# Fitting a minibinder to an ASCH domain

A phenylalanine sits on a strand near the start of our target, an ASCH domain-containing protein from Eubacteriales, and offers its ring to the first helix of a 72-residue minibinder. Around it lie more strands and loops, with a mix of aromatic, polar and acidic side chains.

Target sequence: MKQFFVQMIDNSMSSQWWKEIIEHFVKAGDTFEIRCWREEAAEIGEASLYGTVVADGYEVSVKGSVTEELLGKLLAEAPADKSIYNKMTKYFTIHVRNDLCDIWSEHYGTEMVIDIISDADIEFFEQVMGQYPGSFSIGESKNG

Starting binder: STERERLILKIAMTAPGAGLDEDELEALSDEEVVATFYRAAKSGLFVGINAPYYKENADELAERLYRHIVLR

The two are predicted to dock like this:
């Protein structure tokens, strides 16, 4: 098992890398949490279709199980405004955990902490990130 | 991973100007790790595309971290 920290340093990135990671690791039935700032009513409203909503200070937490519909929407997102370079997904936080991985997508997907169990999946992750030289700061945790 | 562990990784990897490496951060109390984040965010010590966001939103982000890490 290895744990990686990923942060975007290239503000011109598309969300393709993010979608490649999500599509590979996330499965229907996985446990998820989506967190939004409480002022993000549109994002909360959409997330609430897939889980239980709980207020938490300045944020709202939505917890549930990943459905094919939720996964499909995450993979189909096309940020439409000029701020897209700061966002890979519209959700401030997405946490997904399964038998392959534990993924924390933070700050609208511009940061990620990912725990990966198998060597094959570590190789996949490294291959994806290797397609984008100079675009990320990537560190491996000493816990890995 | 815990939120404390993720915060330590973030500071160590993307705020070297804070002057603490991963081992030094791990030795701090929960409150000191959160305070280090706040100082680094307000002082513009983070590198990467989120640095302006951290500075602008440091109070709210630190409050979230304090609740999740110190008060959990």
């Amino acid at each position: 098992m290895k744990q990686f920290f990923v942060q975007m340093i290239d503000n011109s990135m598309s969300s393709q890398w993010w979608k490649e990671i999500i599509e590979h690791f996330v499965k229907a039935g996985d446990t998820f949490e989506i967190r939004c700032w409480r002022e993000e009513a549109a994002e909360i409203g959409e997330a609430s279709l897939y889980g239980t909503v709980v207020a938490d200070g300045y944020e709202v937490s939505v917890k549930g199980s990943v459905t094919e519909e939720l996964l499909g929407k995450l993979l189909a997102e096309a940020p439409a405004d000029k701020s897209i370079y700061n966002k890979m997904t519209k959700y401030f936080t997405i946490h997904v955990r399964n038998d392959l991985c534990d993924i924390w997508s933070e700050h609208y997907g511009t940061e990620m902490v990912i725990d990966i169990i198998s060597d094959a999946d570590i190789e996949f992750f490294e291959q994806v990130m290797g397609q984008y030289p100079g675009s990320f700061s990537i560190g491996e945790s000493k816990n890995g | 991973s815990t939120e404390r562990e993720r915060l330590i990784l973030k500071i160590a990897m993307t705020a070297p100007g804070a002057g603490l490496d991963e081992d030094e951060l791990e030795a701090l109390s929960d409150e000191e790790v959160v305070a280090t984040f706040y100082r680094a965010a307000k002082s513009g010590l983070f590198v990467g595309i989120n640095a302006p966001y951290y500075k602008e939103n440091a109070d709210e982000l630190a409050e979230r971290l304090y609740r999740h890490i110190v008060l959990r």

Each step mutates the best binder so far, called the template. Every structure here is computed, and every outcome is judged from those models rather than measured.

## 1. S1->V

The binder's first residue, S1, only grazes target Q3, W104 and their neighbors. With valine there, predicted binding is essentially unchanged. V1 is just as loosely engaged, so the starting design remains the template.

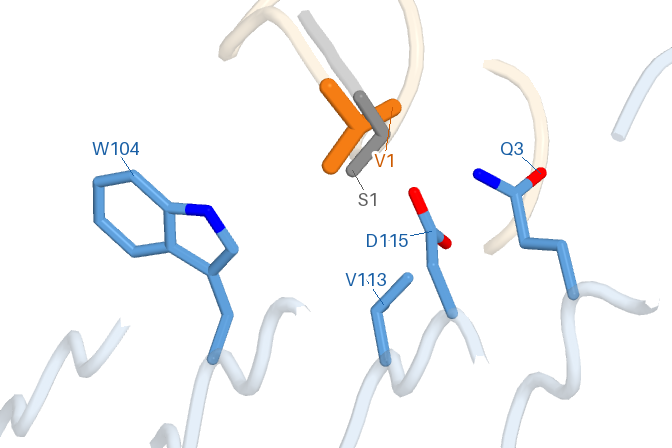
S1->V near target Q3, W104, V113 and D115, with the old side chain gray, the new one orange and target residues blue. Throughout, dashed lines are the polar contacts of just the one model drawn; only those that persist from model to model count as bonds in the text.

## 2. R6->L, L9->V, E22->W

Binder R6 rests against target W104 and V113, L9 against Q3, F5 and S141, and E22 against K142. Predicted affinity is far lower after these mutations. L6 keeps its partners, but V9 and W22 touch only target F5. The shorter valine may underfill its site, though any of the three could be responsible.

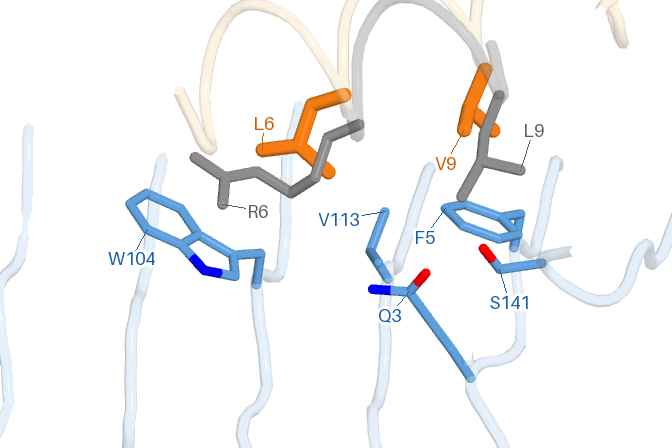
R6->L and L9->V with target Q3, F5, W104, V113 and S141.

## 3. T14->S, V47->T, H68->Y

Binder T14 contacts target F5 and Q7, V47 brushes Q7, and H68 skirts R35, D56 and E59. Predicted binding is much stronger, and this becomes the template.

S14 makes little contact, but T47 hydrogen bonds to target Q7, while Y68 lies against D56 and E59 and bonds to the D56 backbone. The added hydroxyls plausibly turn near misses into useful contacts, although no mutation is tested alone.

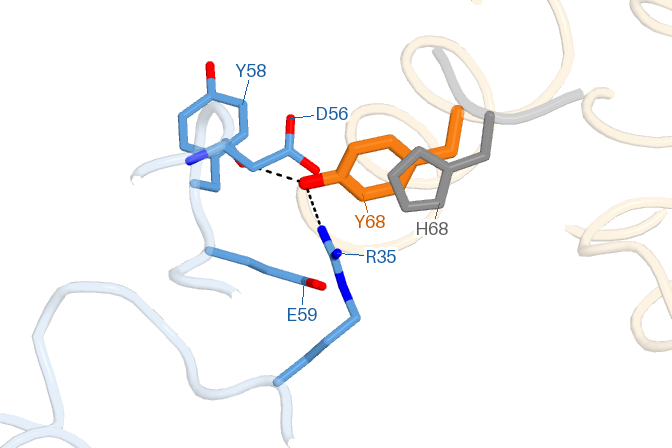
H68->Y with target R35, D56, Y58 and E59.

## 4. R6->D, E22->T, Y53->F

Binder R6 now has a salt bridge to target E106, E22 hydrogen bonds to S141 and N143, and Y53 touches Y85 and H107. The trio is predicted to impair binding severely. F53 gains aromatic neighbors, but T22 disengages, and D6 loses the bridge and sits near target D115. Lost polar contacts and charge repulsion are likely costs.

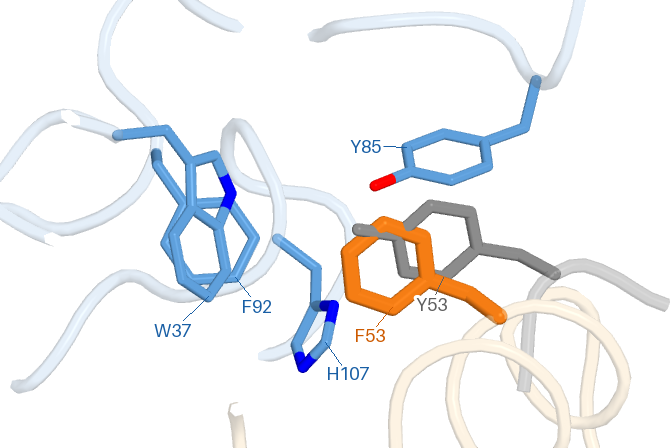
Y53->F among target W37, Y85, F92 and H107.

## 5. M13->F

M13, on the binder's first helix, covers target F5 and the stretch from G139 to S141. Phenylalanine raises predicted affinity and joins the template. It touches the same residues, so the gain probably comes from fit: a flat, rigid ring suits a surface made of another ring and a glycine.

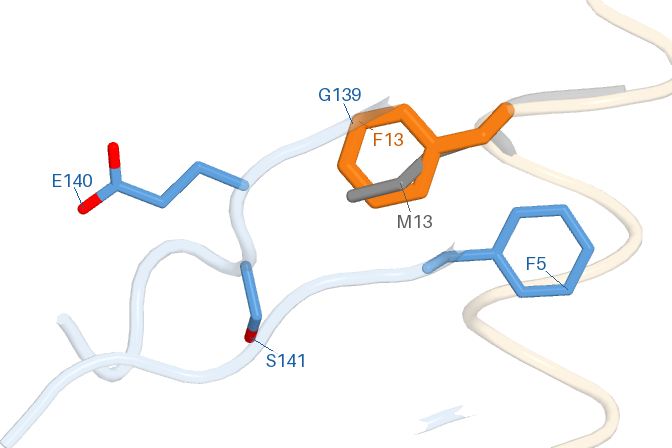
M13->F with target F5, G139, E140 and S141.

## 6. S1->A

In this template, binder S1 hydrogen bonds to target W104. Alanine leaves predicted binding about where it was and is not kept. A1 bonds to the same residue through its backbone, suggesting that the hydroxyl is dispensable.

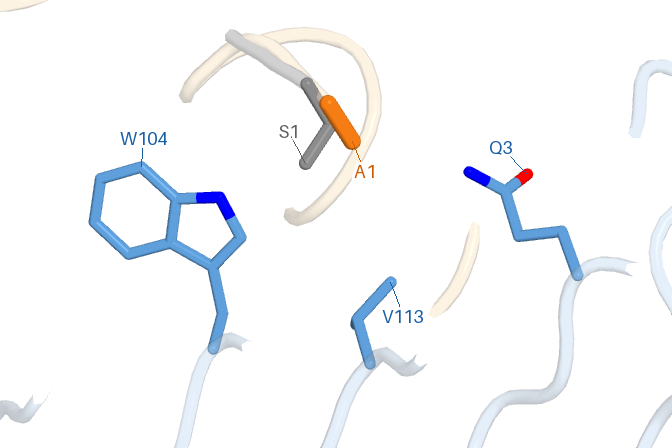
S1->A near target Q3, W104 and V113.

## 7. F13->H, I49->A, R64->K

Binder F13 covers the target's F5 patch, and R64 meets W37 and E59. I49, in a binder loop, pairs its backbone with target M8 and nestles among I9, D10, N11, Y85 and T110. Predicted binding is far weaker.

A49 keeps the backbone bond but loses most of its neighbors, H13 covers less of the patch, and K64 holds target E59 while releasing W37. Thinner packing at several sites is the likely cause.

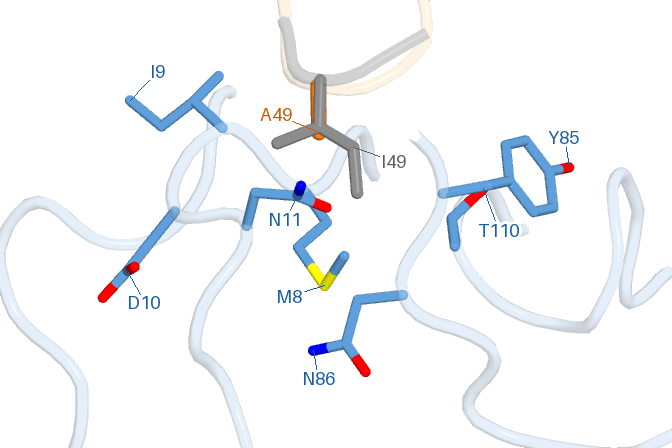
I49->A with target M8 to N11, Y85 and T110.

## 8. F13->R, I49->P

Binder F13 and I49 supply hydrophobic contact around target F5 and M8, respectively. Predicted affinity drops steeply, and the complex cannot be modelled reliably enough to read contacts. Chemistry suggests why: proline lacks the amide hydrogen used in backbone pairing, and arginine brings charge to a site that favors a nonpolar ring.

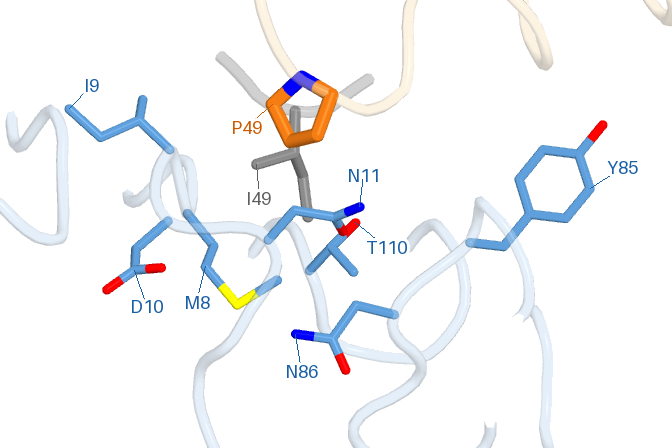
I49->P with target M8 to N11, Y85 and T110.

## 9. S1->W, R6->W, K10->V

Binder S1 bonds to target W104, R6 pairs with E106, and K10 bridges E106 and E111 while touching F5. These replacements are predicted to impair binding greatly. Both tryptophans find surface to lie on, including target V113, and V10 still reaches F5. The salt bridges are gone, however, and bulk seems a poor substitute.

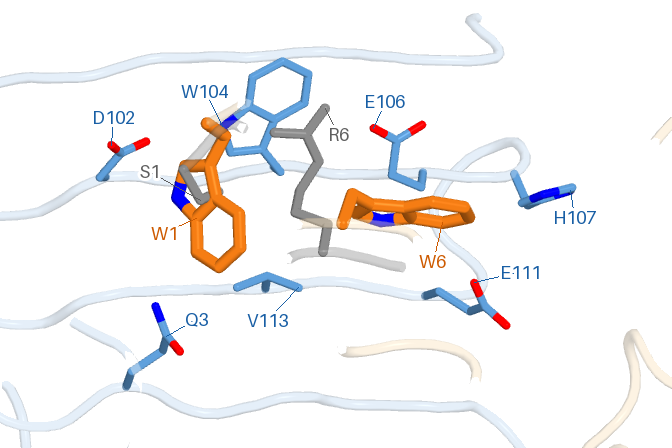
S1->W and R6->W with target Q3, W104, E106, H107 and V113.

## 10. D21->G, Y54->Q

Binder D21 hardly reaches target K142, whereas Y54 hydrogen bonds to H107 and E111. Predicted affinity is about the same, and the template stands. G21 makes no lasting contact, and Q54 leans on target H107 with neither bond. The contacts do not explain why that loss is tolerated.

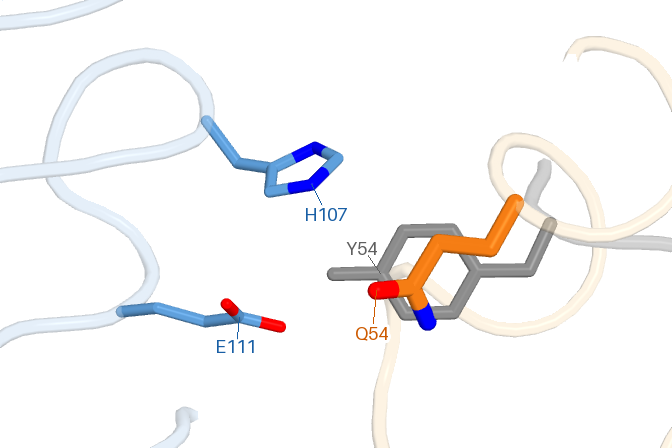
Y54->Q beside target H107 and E111.

## 11. K10->M, I49->N

Binder K10 pairs with target E106 and E111, and I49 fills the niche beside M8. The result is much weaker predicted binding. M10 still touches target F5 but cannot form salt bridges. N49 trades its packing and backbone pairing for a hydrogen bond to target N11. Either loss could account for the decline.

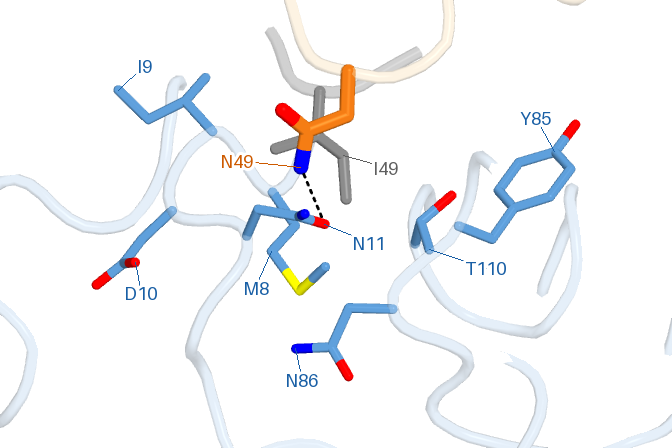
I49->N with target M8 to N11, Y85 and T110.

## 12. K10->R, Y68->L

Binder K10 spans target F5, E106 and E111, while Y68 bonds to the D56 backbone and touches E59. The pair is predicted to improve binding, and both mutations carry forward.

R10 keeps the lysine's partners, while L68 makes only glancing contact. Arginine's broad charged group may serve the glutamates better, but its effect cannot be separated from the leucine's.

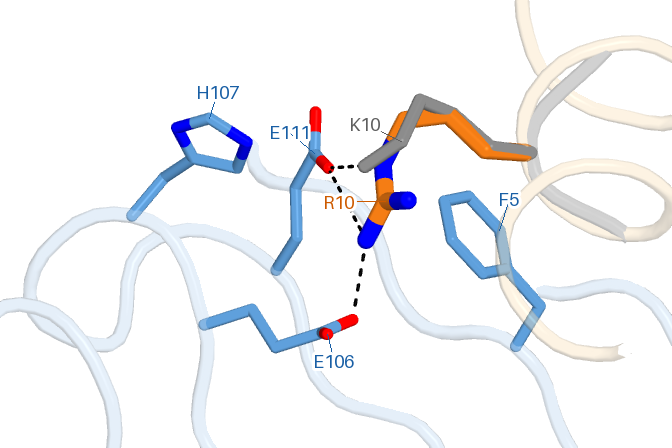
K10->R with target F5, E106, H107 and E111.

## 13. T47->V, K55->P, E63->D

Binder T47 hydrogen bonds to target Q7 and E63 to Y58, while K55 has no regular partner. Predicted affinity is much lower. The binder docks differently, and none of the new residues holds a contact. Proline may disturb the fourth helix, compounding the loss of hydrogen bonds.

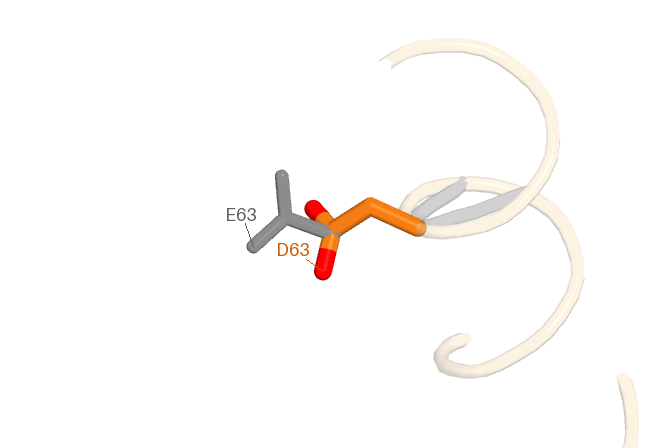
E63->D, with the old binder overlaid on the new pose and no target residue near enough to draw.

## 14. L9->R, D23->E, E26->A

Binder L9 sits among target Q3, F5, V113 and S141. On the second helix, D23 grazes target K142 and N143, and E26 bonds to N143. Predicted binding weakens sharply. R9 bonds to target Q3 but leaves V113 and S141, and both E23 and A26 are disengaged. A charged side chain may fit poorly in leucine's place.

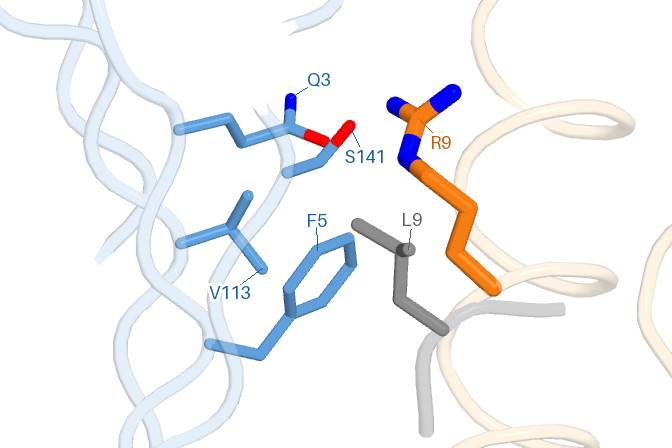
L9->R with target Q3, F5, V113 and S141.

## 15. E22->Y, R64->W, R72->Y

Binder E22 hydrogen bonds along target S141 to N143, while R64 and R72 form salt bridges with target E59 and D56. With aromatics at all three, predicted affinity is far lower. W64 lies against target W37 and Y58 and hydrogen bonds to E59, but Y22 and Y72 lose their hold. The new packing apparently cannot repay the lost polar contacts.

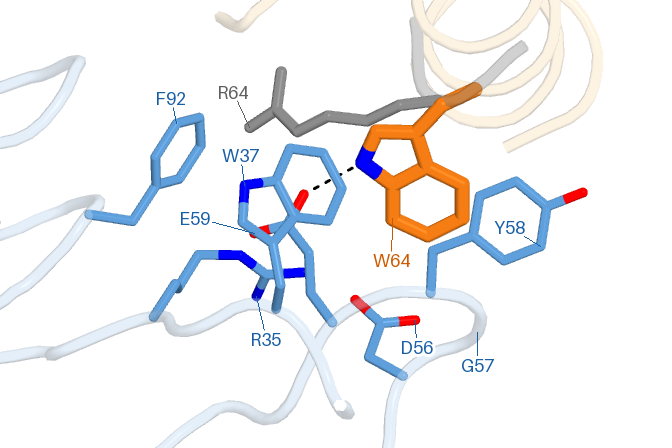
R64->W with target W37, G57, Y58, E59 and F92.

## 16. F13->Q, G48->H

Binder F13 lies over target F5 and G139 to S141, and G48 passes lightly by Q7, M8 and I9. These mutations are predicted to impair binding heavily. Yet Q13 bonds to the target backbone at F5, S137 and G139, and H48 bonds to Q7. Such bonds may merely replace bonds to water, while the ring's coverage and glycine's flexibility are lost.

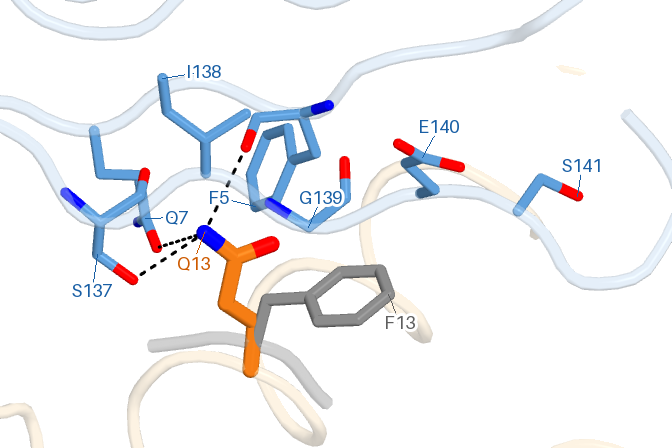
F13->Q with target F5, Q7 and S137 to S141.

## 17. E3->K, E22->L, I49->S

Binder E3 sits near the like-charged target E106, E22 holds the target's tail, and I49 occupies the niche by M8. Predicted binding is weaker. K3 gains a salt bridge to target E59, but L22 lets go, and S49 keeps its backbone pairing while losing target D10, Y85 and T110. The new bridge may offset only part of the damage.

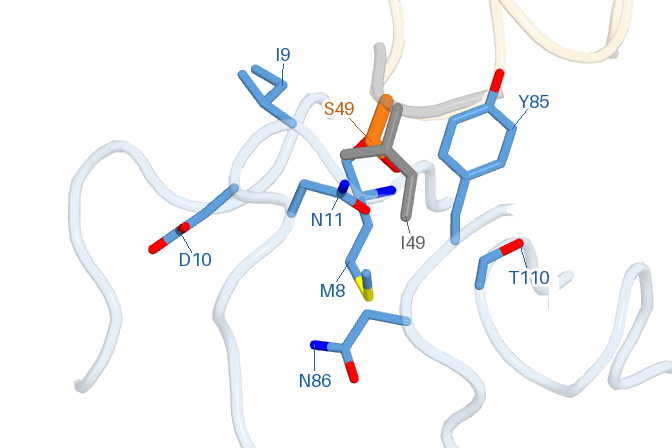
I49->S with target M8 to N11, Y85 and T110.

## 18. R10->K, S14->F, D23->E

Binder R10 meets target F5, E106 and E111, S14 now bonds to Q7, and D23 skims the tail. Predicted affinity comes out lower, so the template stays. K10 keeps the bridges but leaves target F5, F14 swaps the hydrogen bond for wider packing, and E23 finds no partner. Binder L9 also loses contacts, hinting that the extra ring shifts the helix.

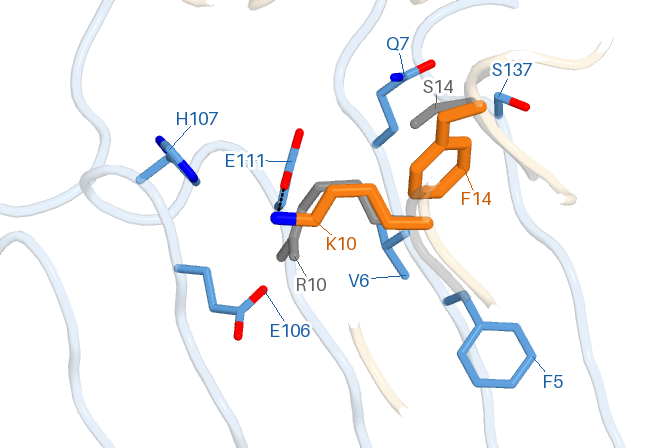
R10->K and S14->F with target F5, Q7, E106, E111 and S137.

## What this target wants

The best design is the template from step 12. It differs from the start by K10->R, M13->F, T14->S, V47->T and H68->L, and its predicted binding is far stronger, with a confidently modelled interface.

Final binder: STERERLILRIAFSAPGAGLDEDELEALSDEEVVATFYRAAKSGLFTGINAPYYKENADELAERLYRLIVLR

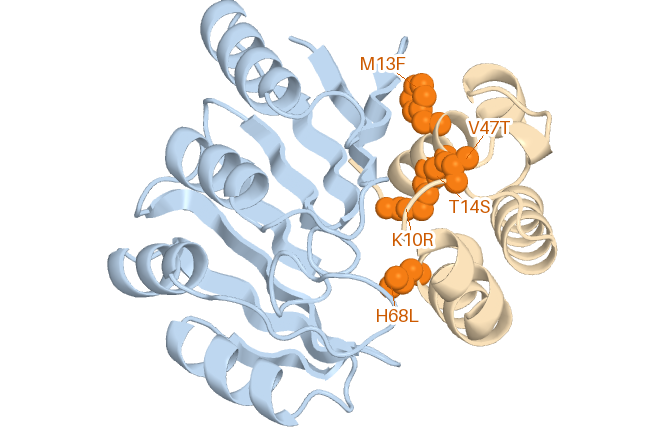
The final complex, with the target pale blue, the binder pale orange and side chains that differ from the start as orange spheres.

On the binder's first helix, the predictions favor hydrophobic cover for target F5, with leucine at 9 and phenylalanine at 13. The latter is the only gain traced to a single mutation, so the other preferences are inferred from combinations. Positions 6 and 10 fare best with positive side chains facing the target's E106 and E111 patch.

In the binder's loop, the models favor isoleucine at 49, which combines snug packing with a backbone bond to target M8. Small hydroxyl side chains at binder positions 14 and 47 suit target Q7. At the edges, binder E22 holds the target's tail, and arginines at 64, 67 and 72 complement target E59 and D56. Binder position 1 tolerates small substitutions.

The predictions argue against shrinking or adding polarity to binder L9, F13 and I49, against proline in the contact loop or fourth helix, and against trading salt bridges for hydrophobic bulk.